The starting design was a nanobody that sat against a mostly helical surface of a bacterial ParE-like toxin domain-containing protein.

Target: MKLVFTEKFKKDYKKLSPAIQRQTDKKLKFFAEKPFHTSFRIKKMQSKVGIYEASINMQYRFLFQIDGSTCILLRIGKHNILEK

Starting nanobody: DVQLVESGGGLVQAGGSLRVSCAASGRTFSINAMGWFRQAPGKEREFVAAIIWLVGVTYYADSVKGRFTISRDSAKNTVYLQMNSLKPEDTAVYYCAAEADDDDSGVHDERYYQYWGQGTQVTVSS

Structure prediction before any mutation:
């Protein structure tokens, strides 16, 4: 699956600590290969049609949408921040 | 191991442009970031630019912002540094560097990178 990163995602990414950025890179490599693996704990967002949430770790999540064979990465951050 | 080979250095007049390239080979799947550093005679090596391989986020030293652009071609495992509006103070040996281990240091720190090229000379004449 092809990953595409929005400018908003890239701005969010730059705010992360180096350790979280590293975990994000590893998880996104795995996500590209097996996007619906259970470890991502994928959820459909109730308030936003066609937007999904996946886990980096216990505290950090990313938001995405699927457009054909392309996954568009929208946001990344702590769980409670992404809901705003 | 990862091997890095720079190319594209040379002599250019002030105000001119030059593009340097760095091709990676070997265990390239493990590369997390690539960057450029430079060292002028009698000075310490300094950070120029870096790119996070997967996400494509870029970082620049303040001295080159707006003039230099780092980019990558993932299919060729190659990073580029497009240098515009060159100044005599940009004269240096430019080193390509790659990070491929689990290191939490920042991209601006040369200790973050485990693999280094031999360097390519860029000379900007007035």
């Amino acid at each position: 699956m092809k990953l595409v990163f929005t400018e908003k995602f890239k701005k969010d990414y730059k705010k992360l600590s180096p350790a979280i950025q590293r975990q994000t890179d590893k998880k996104l490599k795995f996500f590209a290969e097996k996007p619906f693996h259970t470890s991502f704990r994928i959820k459909k967002m109730q308030s936003k049609v066609g937007i999904y949430e996946a886990s980096i770790n216990m505290q950090y999540r990313f938001l995405f949408q699927i457009d054909g064979s392309t996954c568009i990465l929208l946001r990344i951050g702590k769980h409670n921040i992404l809901e705003k | 191991d990862v091997q890095l080979v720079e190319s594209g250095g040379g002599l250019v007049q002030a105000g001119g442009s030059l593009r340097v390239s760095c091709a990676a080979s070997g265990r390239t799947f493990s590369i997390n970031a690539m960057g450029w550093f430079r060292q002028a005679p009698g000075k310490e090596r300094e950070f120029v630019a870096a790119i996070i391989w997967l996400v494509g986020v870029t970082y620049y030293a303040d001295s080159v912002k707006g003039r230099f652009t780092i980019s990558r071609d993932s299919a060729k495992n190659t990073v580029y540094l497009q240098m515009n509006s060159l100044k005599p103070e940009d004269t240096a040996v430019y080193y390509c560097a790659a990070e491929a281990d689990d290191d939490d240091s920042g991209v601006h720190d040369e200790r973050y990178y485990q693999y280094w090229g031999q360097g390519t000379q860029v000379t900007v004449s007035s």

Residues are numbered sequentially along each chain, not by an antibody scheme. The nanobody's CDR2 loop supplied the nonpolar contacts. I52, L54 and V55 lay against a patch formed by target F5, on a strand, and F9, Y13 and L28, on helices, with L54 also reaching target K29. Binder V57 rested on target K10, Y13 and K14, while binder T58 and Y59 also met that last lysine.

CDR3 faced a basic stretch of helix. Its E99 and D102 formed salt bridges with target R22 and K26, respectively, and its Y112 and the backbone at D103 hydrogen-bonded to R22.

Each mutant was built on the best design so far, the incumbent, and compared with it. All structures and outcomes here were computed, not measured in an assay.

## Mutant 1: I52→V + V55→I + D103→T

Two mutations in CDR2 and one in CDR3 were together predicted to strengthen binding. The smaller V52 still touched target Y13, and T103 kept the backbone hydrogen bond to target R22. I55 held valine's contacts with target F5, F9 and Y13 and also reached L28, while binder Y59 gained a hydrogen bond to target Q21. Isoleucine's extra carbon may have filled the patch better, although no mutation was isolated. This mutant became the incumbent.

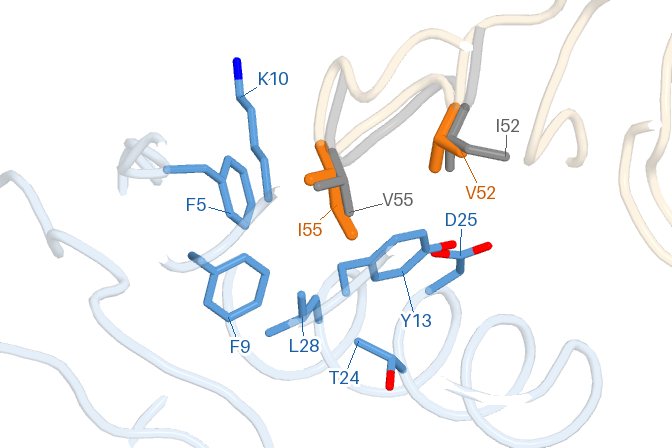
V55→I and I52→V near target F5, F9, Y13 and L28, with old side chains in gray, new ones in orange and target residues in blue. Each close-up shows one of several predicted models, with close polar atoms joined by dashes; the discussion ignores those that don't recur across predictions.

## Mutant 2: I55→L

Leucine at this CDR2 position scored below the incumbent. It still met target F5, F9 and Y13 but no longer L28. The two side chains are isomers, so shape is the likely cause: isoleucine branches next to the backbone, leucine one carbon farther out. I55 stayed.

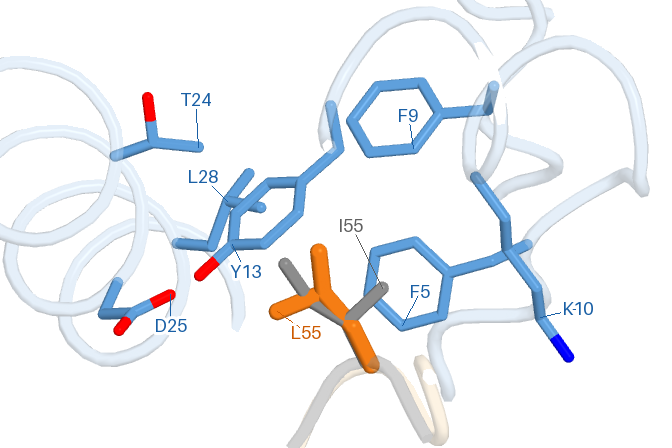
I55→L beside target F5, F9, Y13 and L28.

## Mutant 3: S30→E + V57→F

This pairing of CDR1 and CDR2 mutations was predicted to bind far worse and was discarded. S30 had only grazed target K29, whereas V57 had nestled against target K10, Y13 and K14. The mutant could not be placed reliably on the target, leaving no new contacts to interpret. A phenyl ring may be too bulky for the valine's site, but the glutamate could also have contributed.

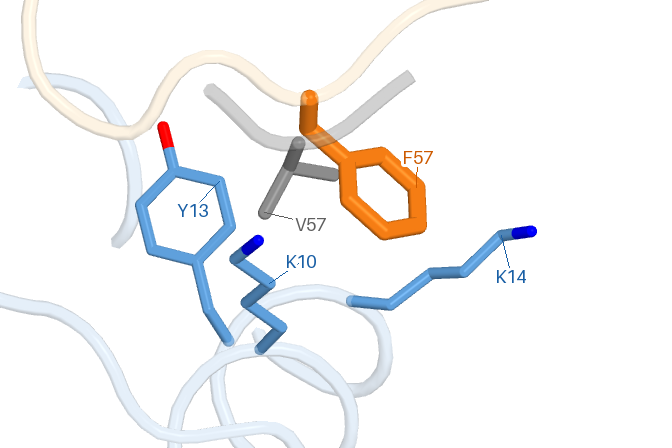
V57→F with target K10, Y13 and K14.

## Mutant 4: F29→I + L54→V

The incumbent held, as this mutant ranked worse. In CDR1, I29 preserved the backbone hydrogen bond to target K29. In CDR2, the shorter V54 kept target F5 and K29 but fell short of L28, and binder Y59 lost its bond to target Q21. A poorer fit at 54 is plausible, though the two mutations were not separated.

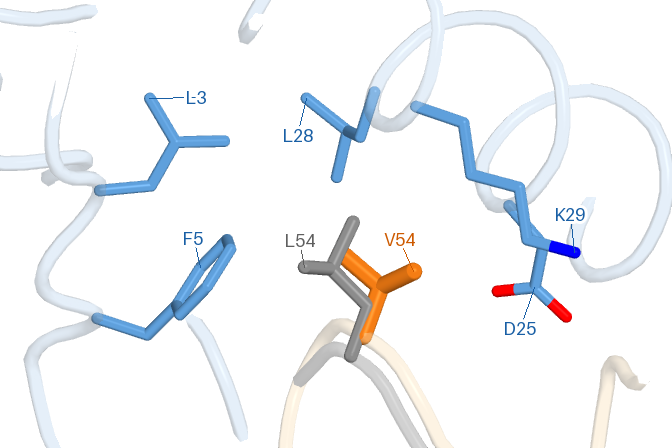
L54→V among target F5, L28 and K29.

## Mutant 5: F29→S

Replacing this CDR1 aromatic with serine left predicted binding about the same. The hydrogen bond to target K29 survived, as might be expected for a bond made by the main chain. The ring apparently added little to the interface, but removing it offered no advantage, and F29 was retained.

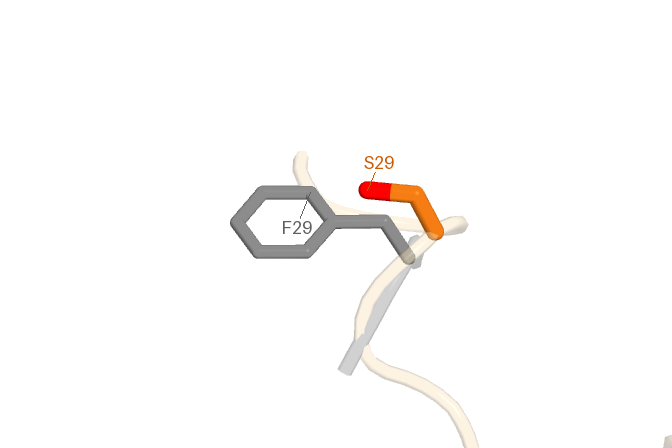
F29→S, with no target residue near enough to be drawn.

## Mutant 6: I31→F + E99→T

These mutations scored level with the incumbent and were not adopted. In CDR1, I31's backbone hydrogen bond to target K29 gave way to a faint contact from F31. In CDR3, E99 only brushed target R22 in the incumbent, despite its salt bridge in the starting design, and T99 had no lasting contact. Either both interactions mattered little or the changes offset each other.

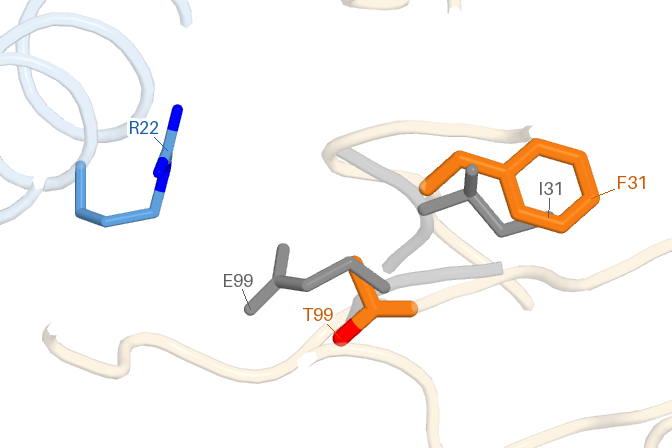
I31→F and E99→T, with target R22.

## Mutant 7: V57→K + S105→Y

Predicted binding weakened sharply with this pair, which was rejected. V57 in CDR2 had rested on target K10, Y13 and K14, and S105 in CDR3 had made a backbone hydrogen bond to target R22. No dependable arrangement emerged for the mutant complex. A lysine placed among target lysines could be repelled, and a tyrosine could crowd CDR3, but neither explanation was tested alone.

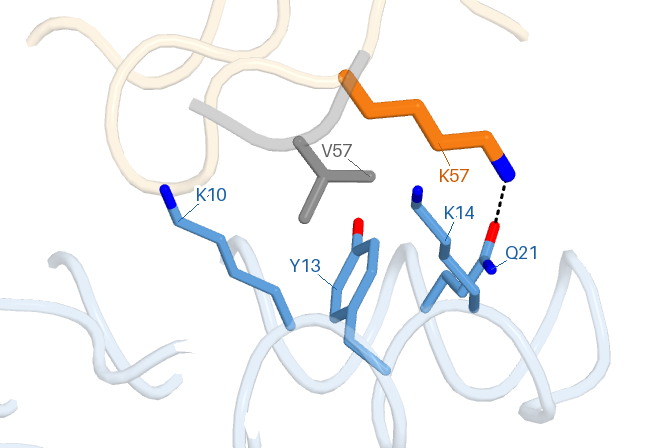
V57→K near target K10, Y13, K14 and Q21.

## Mutant 8: E99→N

Asparagine at this CDR3 position made a better predicted binder, and the mutant took over as incumbent. The glutamate's marginal contact with target R22 disappeared, and N99 formed no consistent contact of its own, so the contacts do not explain the gain. An effect on loop shape is possible. Simply removing the charge may not be enough, since threonine had brought no gain when paired with I31→F.

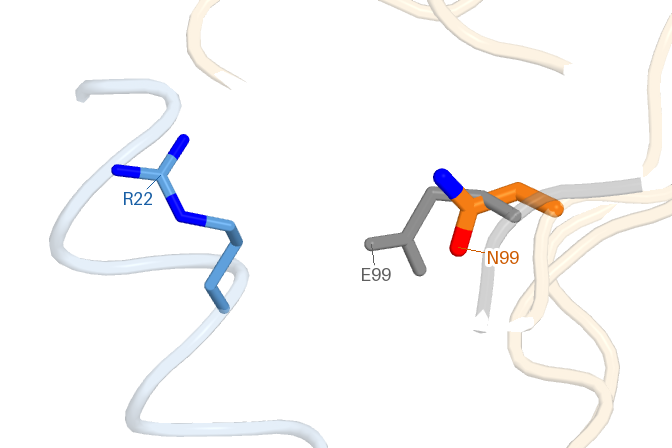
E99→N and target R22.

## Mutant 9: F29→K + T58→Y + T103→E

With one mutation in each CDR, this mutant ranked about the same and was set aside. The new lysine and tyrosine kept the backbone hydrogen bonds to target K29 and K14, respectively, again suggesting that such bonds can tolerate quite different side chains. E103 lost the backbone bond to target R22 and only skimmed it. Putting an acid near an arginine did not guarantee a salt bridge.

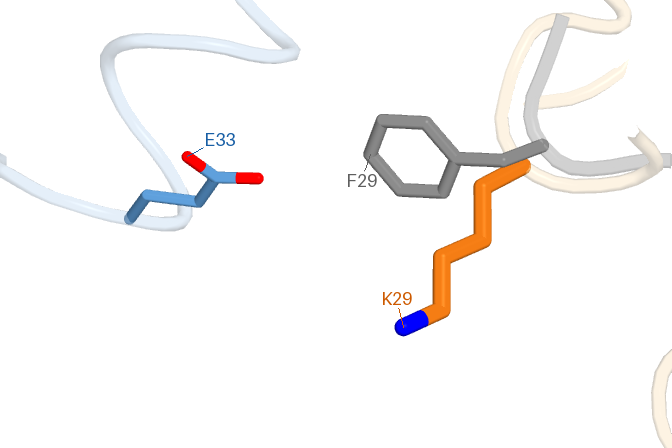
F29→K, shown with target E33.

## Mutant 10: D102→E + Q114→N

These two CDR3 mutations scored above the incumbent, and both were carried forward. E102 maintained the aspartate's salt bridge with target K26, while neither Q114 nor N114 had a persistent target contact. Glutamate's extra methylene may let the charges meet with less strain. The contacts themselves were unchanged, however, and an indirect contribution from N114 cannot be excluded.

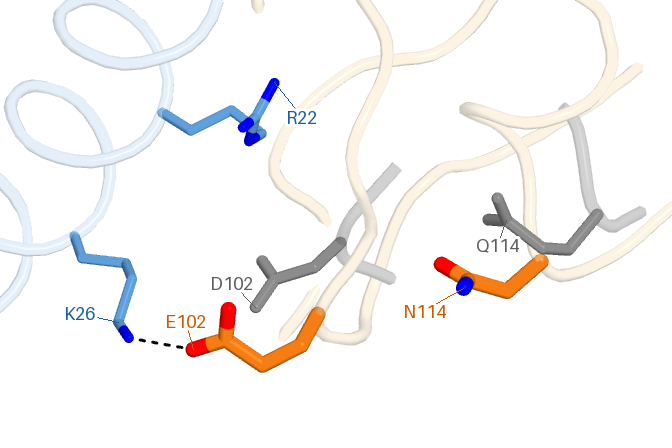
D102→E and Q114→N, with target R22 and K26.

## Mutant 11: S30→R

An arginine here in CDR1 was predicted to weaken binding, so serine remained. Both residues made a backbone hydrogen bond to target K29. The losses appeared in CDR3, where S105 gave up its backbone bond to target R22 and Y112 no longer leaned on that arginine. A large cationic side chain near a target lysine may have shifted how the whole nanobody sat.

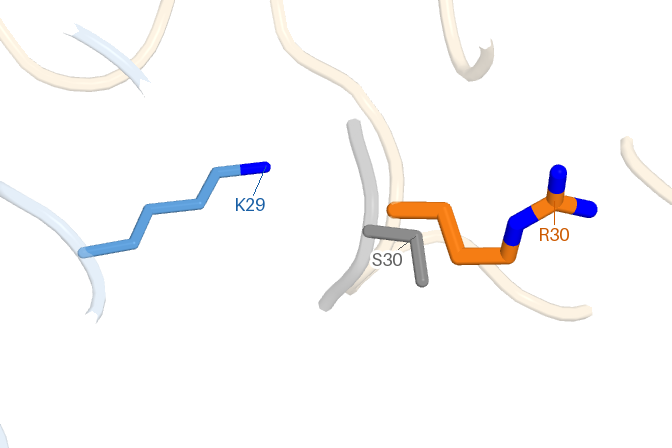
S30→R next to target K29.

## Mutant 12: D104→R + S105→T

Changing these neighbours in CDR3 gave a poorer predicted binder, and neither was kept. R104, like the aspartate, had only glancing contact with target R22. T105 traded the backbone hydrogen bond for packing against target P18 and R22. Binder E102 added packing with target K26, but Y112 came away from R22. The added packing may not have repaid those losses, and a positive charge was probably unwelcome beside this basic helix.

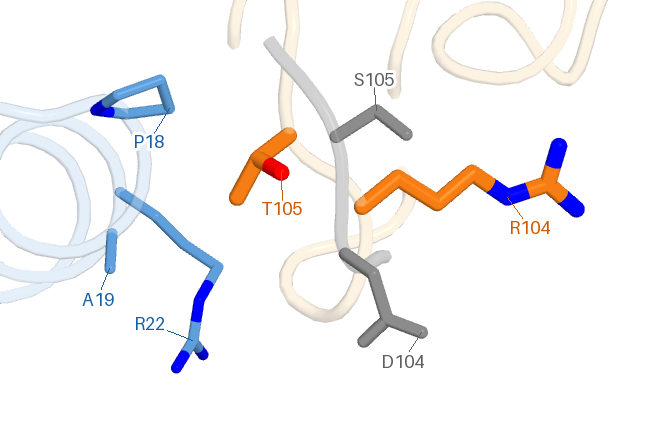
S105→T and D104→R near target P18, A19 and R22.

## Mutant 13: F29→A + S105→A + Y112→F

This combination ranked worse and was dropped. A29 in CDR1 had only a slight contact with target K29 in place of the backbone hydrogen bond. In CDR3, F112 still lay against target R22, but A105 merely grazed P18 and R22, and both it and T103 lost their backbone bonds to the arginine. The serine hydroxyl may help hold the loop in shape, though three simultaneous mutations leave the cause open.

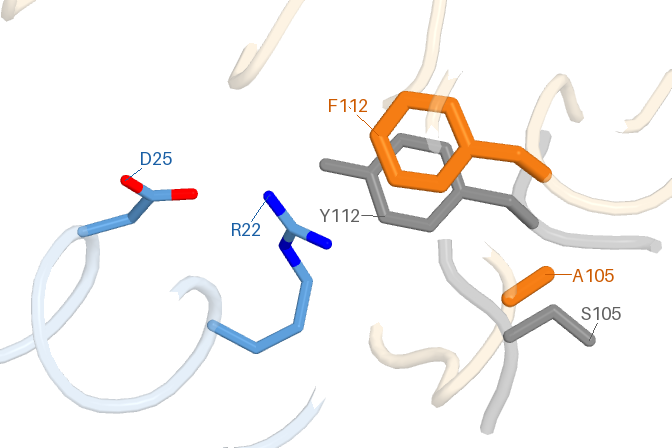
S105→A and Y112→F, with target R22 and D25.

## Mutant 14: G56→V + T103→A + S105→N

The mutant scored below the incumbent, which was left unchanged. In CDR2, V56 gained a backbone hydrogen bond to target K10, where glycine had made no regular contact. In CDR3, N105 kept its backbone bond to target R22, but A103 did not. That loss, or the cost of replacing a flexible glycine in a loop, may have outweighed the new bond.

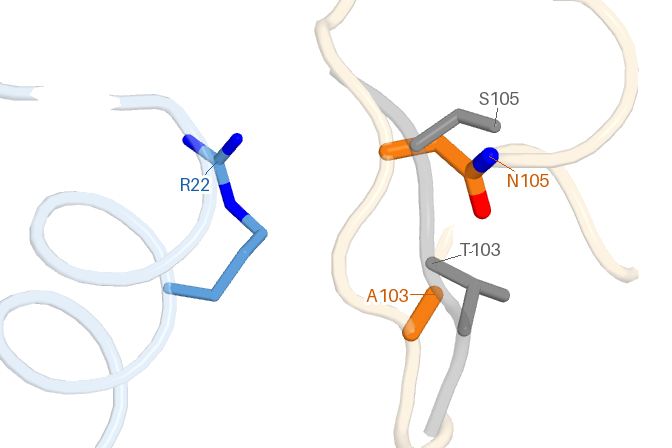
S105→N and T103→A beside target R22.

## Mutant 15: F29→D + I55→F

This pair was predicted to bind much worse and went no further. D29 in CDR1 lost the backbone hydrogen bond to target K29. F55 in CDR2 kept all of isoleucine's contacts and spread to target T24 and D25, while binder Y112 lost touch with target R22. Since position 29 had tolerated serine, an oversized ring at 55 is a reasonable suspect, though the aspartate may share responsibility. Touching more of the target did not mean fitting it better.

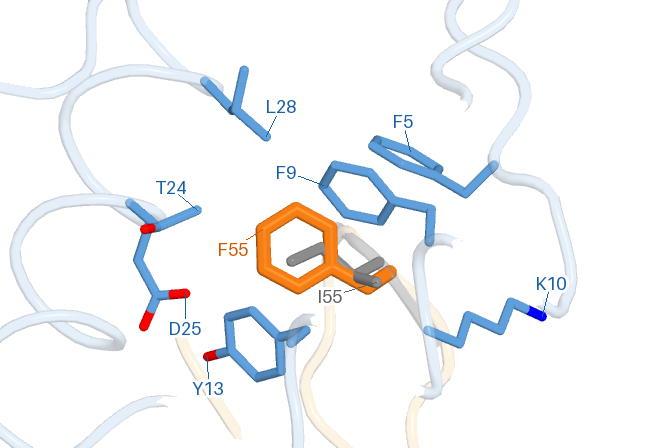
I55→F amid target F5, F9, Y13, T24, D25 and L28.

## Mutant 16: F29→I + V57→S

The result ranked far worse, and the incumbent stood. I29 in CDR1 was left with a tenuous contact to target K29. S57 in CDR2 hydrogen-bonded to the backbone of target K10 and still touched K14, but lost Y13. Binder Y112 also parted from target R22. A polar bond seemed a poor substitute for valine's nonpolar cover of the tyrosine ring and lysine stems, although F29→I may have contributed.

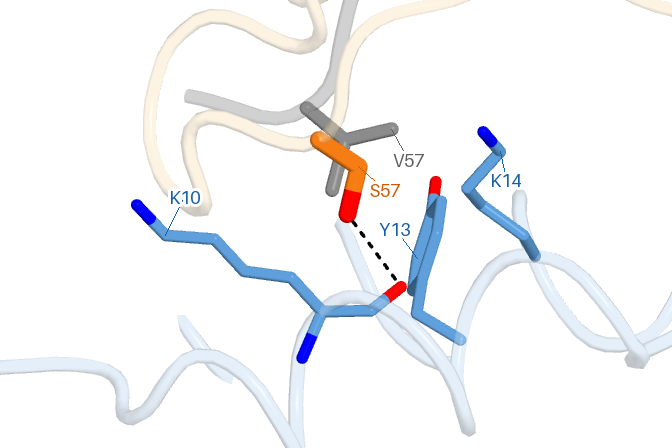
V57→S with target K10, Y13 and K14.

## Mutant 17: S30→Y + L54→I

These mutations made a much poorer predicted binder and were not retained. Y30 in CDR1 kept the backbone hydrogen bond to target K29. I54 in CDR2 kept target F5, L28 and K29 and added L3, while binder Y112 lost its contact with target R22. The local contacts do not account for so large a drop. Bulk at 30 or branching next to the backbone at 54 could be responsible, each consistent with earlier mutants.

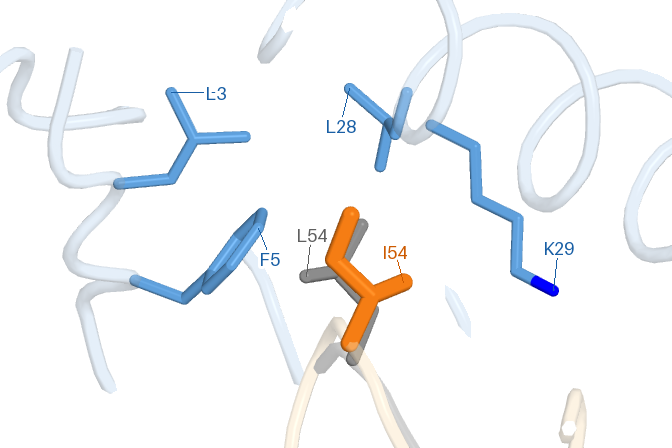
L54→I near target L3, F5, L28 and K29.

## What the predictions favor

The best design overall was mutant 10, carrying I52→V, V55→I, E99→N, D102→E, T103 in place of D103, and Q114→N. It ranked far better than the starting design, and its interface was predicted with confidence.

Final nanobody: DVQLVESGGGLVQAGGSLRVSCAASGRTFSINAMGWFRQAPGKEREFVAAIVWLIGVTYYADSVKGRFTISRDSAKNTVYLQMNSLKPEDTAVYYCAANADETDSGVHDERYYNYWGQGTQVTVSS

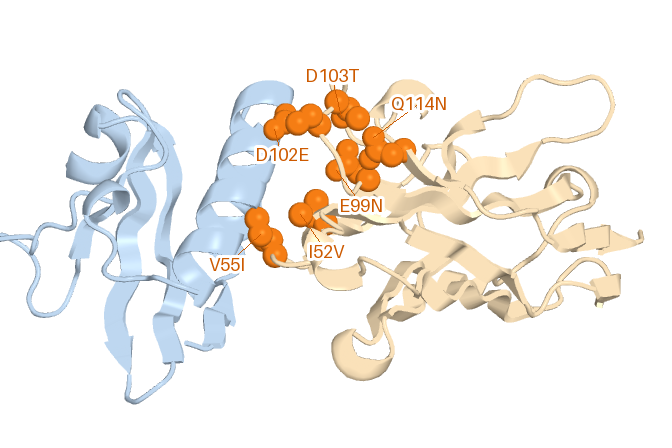
The whole final complex, with the target in pale blue, the binder in pale orange and side chains that differ from the start as orange spheres.

Against this target, the predictions favored medium-sized aliphatic side chains of the right shape in CDR2. Isoleucine at 55 spanned target F5, F9, Y13 and L28, flanked by leucine at 54 and valine at 52. Valine at 57 covered target K10, Y13 and K14, and nearby Y59 met target K14 and Q21. Every mutant that replaced V57 fared far worse, although each carried a second mutation.

The target's basic residues were best met with polar contacts. CDR3 offered an acid at 102 to K26, glutamate in the best design, and to R22 it offered backbone hydrogen bonds at T103 and S105 and the ring of Y112. At 99, asparagine was preferred to glutamate despite making no direct contact. CDR1 held target K29 through backbone bonds at 29 to 31 and a hydrogen bond from N32, with some freedom of side chain at 29.

The clearest things to avoid were leucine at 55 and arginine at 30, each tested alone. Combined mutations also cautioned against aromatic bulk at 30, 55 or 57, lysine or serine at 57, valine or isoleucine at 54, replacing S105, and adding positive charge near the target's lysines and arginine.